# Fitting a minibinder to a greasy helical face of a recombinase

The problem at this site is how to cover a long, mostly hydrophobic helix, and the loops beside it, while accommodating glutamates and exposed backbone along the edges. The target is a recombinase family protein from Alphaproteobacteria, possibly a single domain of it.

Target: MIIGVARTSTLEQVAGLEAQVRQLEEYGCERVYQEQVSSVGERVKLEEALGSLRADDKLVVTKLDRLARSVQHLGQIIDRVNSAGASLVILDMGGTAVDTSNATGKLILNVMSSVSQFEREMMLERQT

The starting design is an 83-residue minibinder that meets the target with its first and third helices.

Starting design: NSEEEEEELLESLKKYKEKFDELMAQLKEEYKQAKDVESKISVVRKYKKLMEDAAREYSEEIAKAQLPLLDFLFSFLIEFIKQ

Every structure and verdict here comes from computation, and no affinity has been measured. Each round applies two edits to the working design, the best so far, and is judged against it.

## Helix 3 and the target's loops

Round 1 tries K64Q and F72W, and the predicted outcome is a gain of affinity. Binder K64 only grazes target M93, whereas Q64 hydrogen-bonds to the backbone of target G94 and rests against T96. Binder F72 touches target L64 and D65; the tryptophan gives up D65 but spreads over L64, A68, S70, V71 and L74. Its broader ring plausibly fills this mostly nonpolar patch better, though either edit could contribute. Both carry forward.

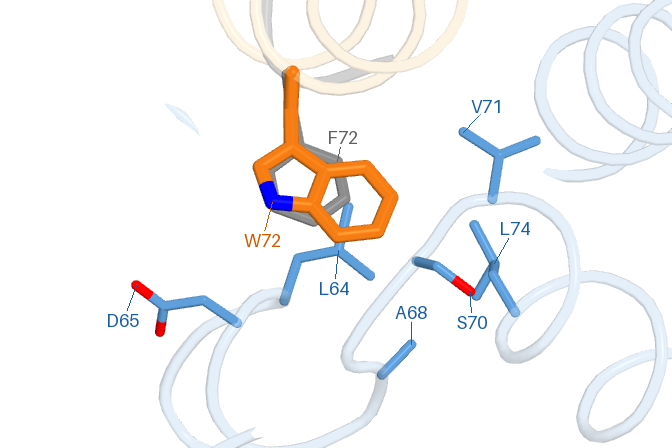
F72W beside target L64, D65, A68, S70, V71 and L74, with the old side chain gray, the new one orange and target residues blue. These views use one predicted model apiece and draw its polar contacts as dashes; the description keeps to bonds found in a majority of the models.

Round 2 brings L13I and A65H. The short version: likely no change in binding. Isoleucine keeps leucine's contacts with target A103, T104 and L107. Histidine retains alanine's contact with target M93, adds V98 and I108, and hydrogen-bonds to T96. The extra contacts bring no evident benefit, and neither edit is kept.

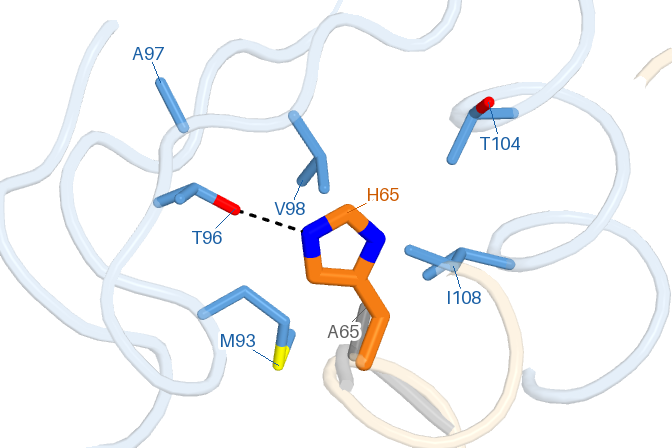
A65H among target M93, T96, V98 and I108.

In round 3, W72M and L73Y make the modelled interaction far weaker than the working design's. Methionine loses target A68 and L74 while picking up R69. Tyrosine trades target V111 for M112 and E119. Losing the broad ring could hurt, as could forcing a bulky, polar-tipped one between target valines. Both are dropped.

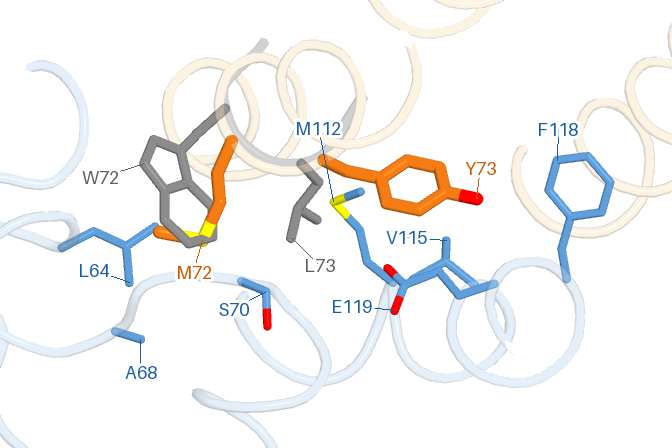
W72M and L73Y near target L64, A68, S70, M112, V115 and E119.

## Along the target's long helix

Round 4, I62M with I81Y, is flagged for a possible large loss of affinity. Methionine settles against target L107, which isoleucine hardly reaches. Tyrosine stays on target M122 but loses the hydrogen bond I81 makes to the backbone of R126. The ring may displace the binder's tip, but the pair leaves blame uncertain. Neither stays.

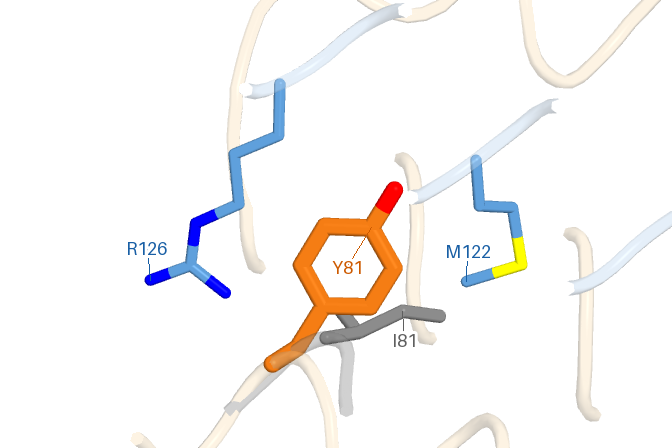
I81Y beside target M122 and R126.

With Y16S and L70R applied in round 5, binding is presumably much reduced. Serine only brushes target L107 and N110, where tyrosine lies against L107. Binder position 70 scarcely meets target V111 before or after, so its contacts explain little; a charge there might disturb the binder's own packing. Both are discarded.

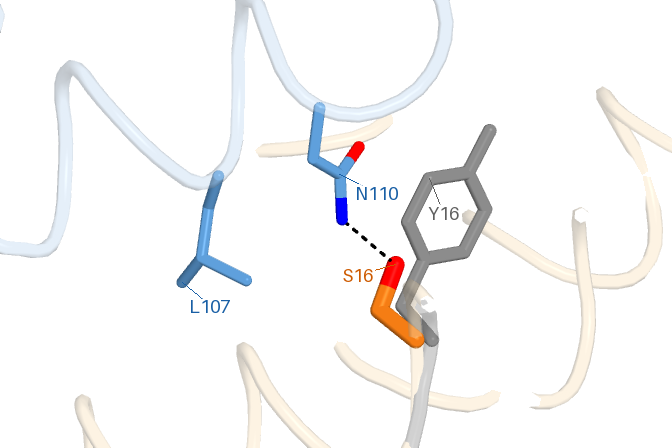
Y16S near target L107 and N110, with the old binder laid onto the new pose.

For round 6, Y16A and F20W, the prediction is essentially unchanged affinity. Alanine all but lets go of target L107. Tryptophan keeps phenylalanine's contact with target V111, adds V115 and hydrogen-bonds to S114. Unless the two effects cancel, the ring at binder 16 is dispensable, which casts suspicion on L70R in round 5. The working design stands.

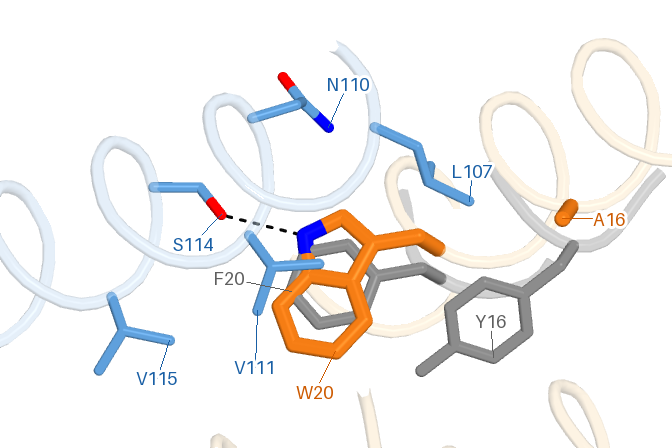
F20W and Y16A facing target L107, N110, V111, S114 and V115.

Round 7 pairs K28L with I62N, and binding likely stays where it was. Leucine preserves lysine's contact with target F118 and touches E121, but cannot form its salt bridge. Asparagine, like isoleucine, is marginal to target L107. Neither the bridge nor a hydrophobe at binder 62 looks essential, and neither edit is adopted.

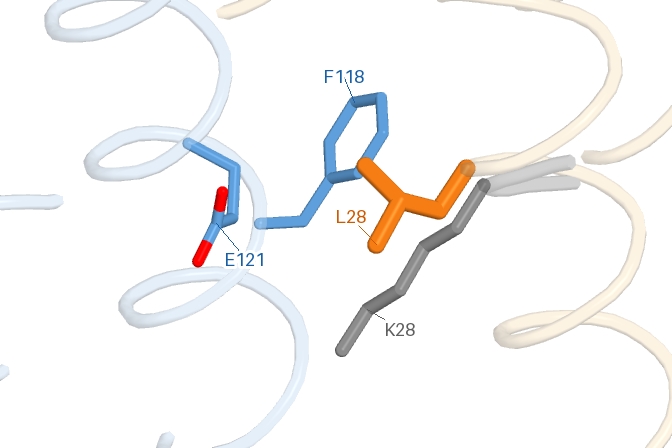
K28L next to target F118 and E121.

Round 8's L13Y and K28R leave the computed interaction neither stronger nor weaker. Tyrosine covers target A103, T104 and L107 just as leucine does, and arginine keeps both the F118 contact and the E121 salt bridge. The new side chains seem to do the same jobs as the old, and are set aside.

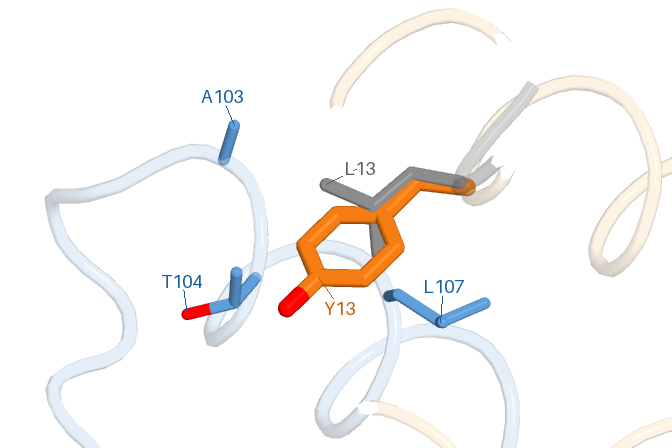
L13Y against target A103, T104 and L107.

## The aromatic end of the interface and the opposite rim

Round 9 tests K28Q and F76Y, and the flag is a possible loss of affinity. Glutamine stays on target F118 without the E121 salt bridge. Tyrosine keeps phenylalanine's contacts with target R69, S70 and V71, adding a hydrogen bond to the R69 backbone. Since round 7 tolerates losing the bridge, F76Y is the likelier culprit: its new bond may not repay stripping water from the hydroxyl. Both are rejected.

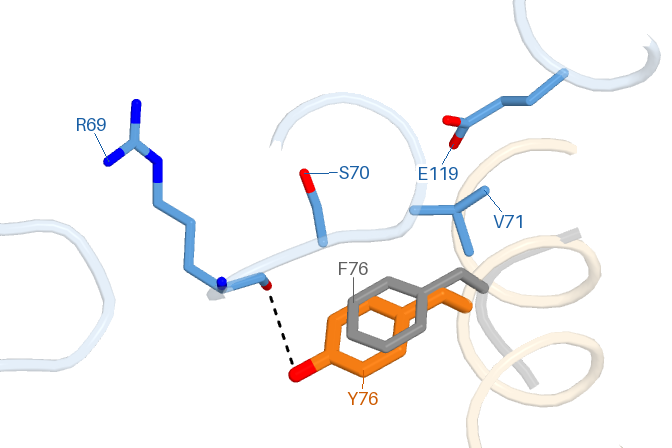
F76Y alongside target R69, S70, V71 and E119.

With M24L and L77R in round 10, binding is expected to fall sharply. Leucine at binder 24 keeps target S114 and swaps V115 for F118. Arginine forms a salt bridge with target E119 and reaches M122, but abandons L77's contacts with V115 and F118. An exposed ion pair is probably poor compensation for that hydrophobic cover, although M24L may share the blame. Neither survives.

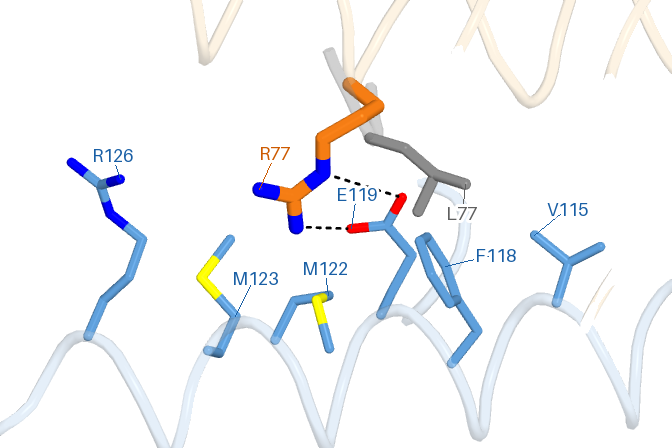
L77R among target V115, F118, E119 and M122.

Round 11 combines L13I and Q64R, with no real change in predicted affinity. Isoleucine again matches leucine against target A103, T104 and L107. Arginine keeps target T96 but loses glutamine's hydrogen bond to G94. That bond thus looks optional, hinting that W72 matters more in round 1. Nothing is carried over.

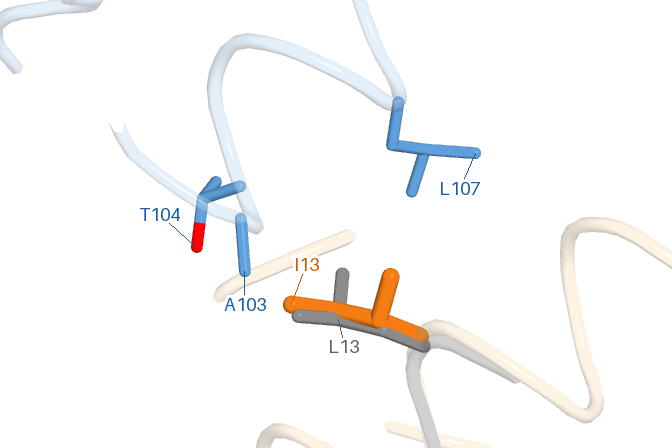
L13I against target A103, T104 and L107.

In round 12, F74Y and L77F likely mean much worse binding. Binder F74 touches target V115, while the tyrosine has no stable target contact. F77 retains target V115, F118 and E119 and adds V71 and M122. The larger ring may crowd the interface, or the hydroxyl at 74 may be badly placed. Both are left behind.

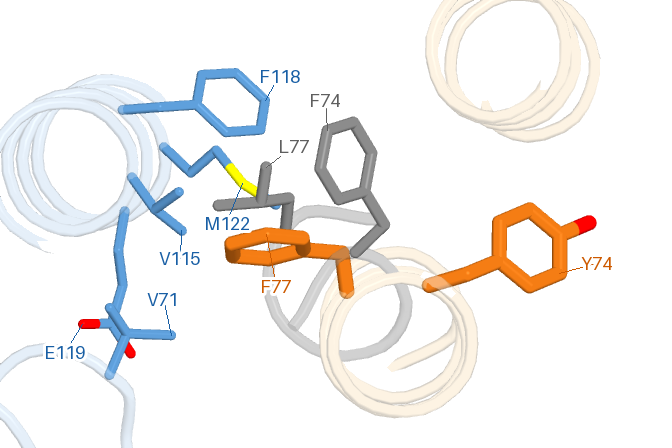
L77F and F74Y near target V71, V115, F118, E119 and M122.

## The hydrophobic middle and its flanks

In round 13, N1S and Q66L make the predicted interaction stronger than the working design's. Binder residue 1 has no lasting target contact in either form. Glutamine at 66 touches target I108, while leucine reaches both I108 and V111, and binder I62 now sits against L107. Replacing a polar amide beside these greasy residues is the probable cause, though it is not tested alone. Both edits join the working design.

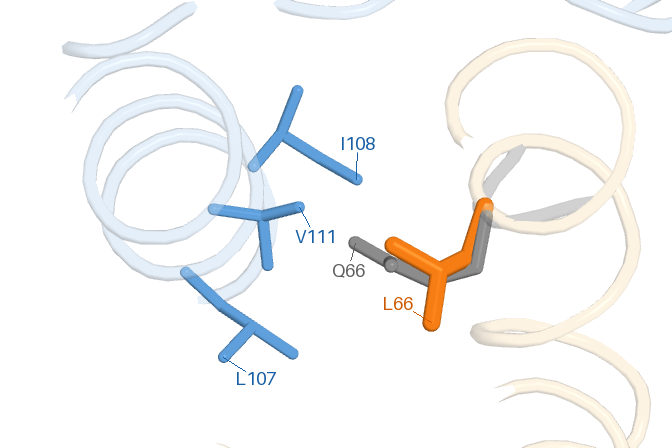
Q66L facing target L107, I108 and V111.

Round 14, L69M with L73I, draws a flag for possible affinity loss. Methionine keeps target M93, V111 and M112 but loses I108. Isoleucine keeps target V71 and V115 and exchanges V111 for M112. Both edits preserve hydrophobicity, so shape is the likely problem. Neither is retained.

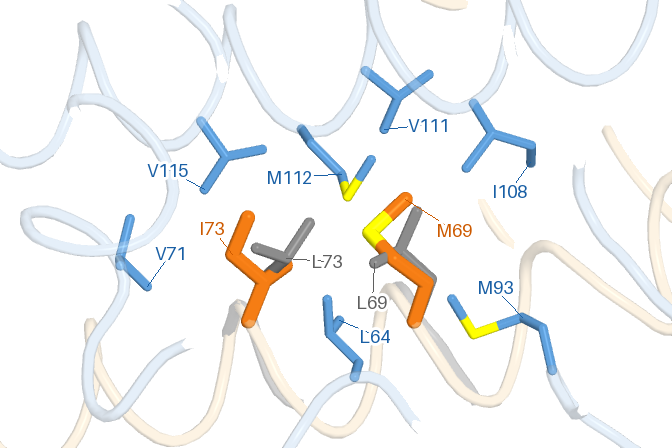
L69M and L73I among target V71, M93, I108, V111, M112 and V115.

With K28R and L69A applied in round 15, binding is presumably maintained. Arginine again preserves the F118 contact and E121 salt bridge on the target. Alanine keeps only target M93, surrendering I108, V111 and M112, while binder L73 picks up M112. The contacts do not really explain this tolerance, but it points toward L73I as the trouble in round 14. The working design is unchanged.

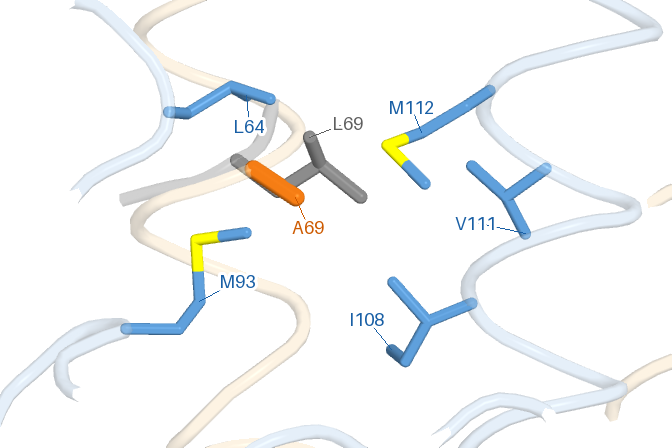
L69A near target M93, I108, V111 and M112.

Round 16 makes Y16E and A65P, and predicted affinity holds about level. Glutamate still touches target L107, presumably through its methylenes. Proline extends alanine's contact with target M93 to T96 and V98, and may fit because it sits early in helix 3. Both positions again look permissive, and neither edit is taken up.

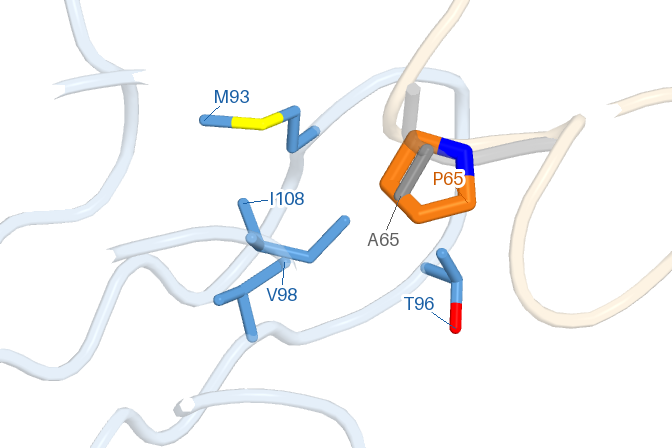
A65P beside target M93, T96 and V98.

Round 17 applies F76Y and I81W. In short, binding is likely worse. Tyrosine again adds a hydrogen bond to the backbone of target R69, and tryptophan reaches R126 as well as isoleucine's partner, M122. F76Y now appears in two losing pairs, which suggests the hydroxyl is unwelcome, without clearing I81W. Both are dropped.

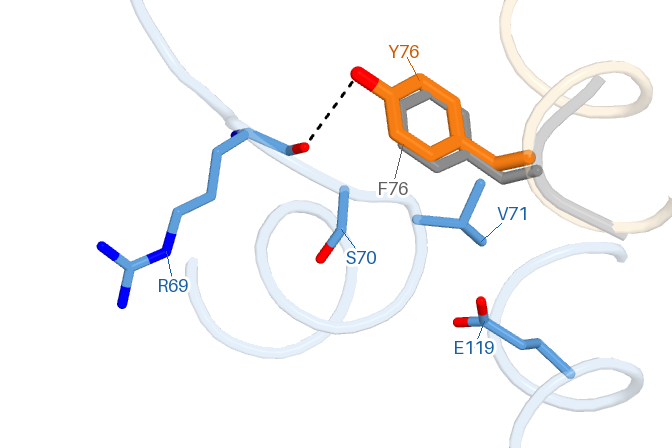
F76Y alongside target R69, S70, V71 and E119.

## What the target wants

The best design is the one from round 13, carrying N1S, K64Q, Q66L and F72W. It is predicted to bind far better than the start, with a confidently modelled interface.

Final design: SSEEEEEELLESLKKYKEKFDELMAQLKEEYKQAKDVESKISVVRKYKKLMEDAAREYSEEIAQALLPLLDWLFSFLIEFIKQ

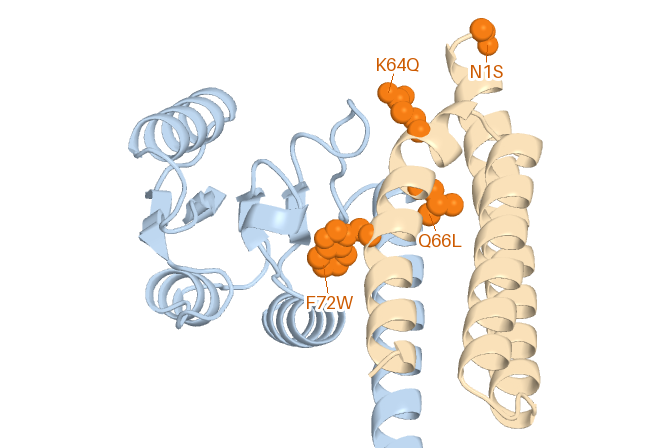
The whole final complex, with the target pale blue, the binder pale orange and side chains that differ from the start as orange spheres.

The predictions favor a hydrophobic helix 3 with closely fitted shapes. On the binder, that means tryptophan at 72 over the target patch from L64 to L74, leucine at 66 against target I108 and V111, and leucines at 73 and 77 around target V115. Keep phenylalanine at binder 74 and 76 and isoleucine at 81. Binder F80, never varied, covers target M122, M123 and R126, while F20, M24, L27 and Y31 on helix 1 line the target from V111 to M122.

Binder positions 13, 28, 64 and 65 appear forgiving, as do 16, 62 and 69 in some pairings. The predictions lean against arginine at binder 70 or 77, larger rings at 73, 77 or 81, and added hydroxyls at 74 or 76, though each is tested only alongside another edit. Above all, they favor keeping well-fitted nonpolar contact over trading it for an extra hydrogen bond or salt bridge.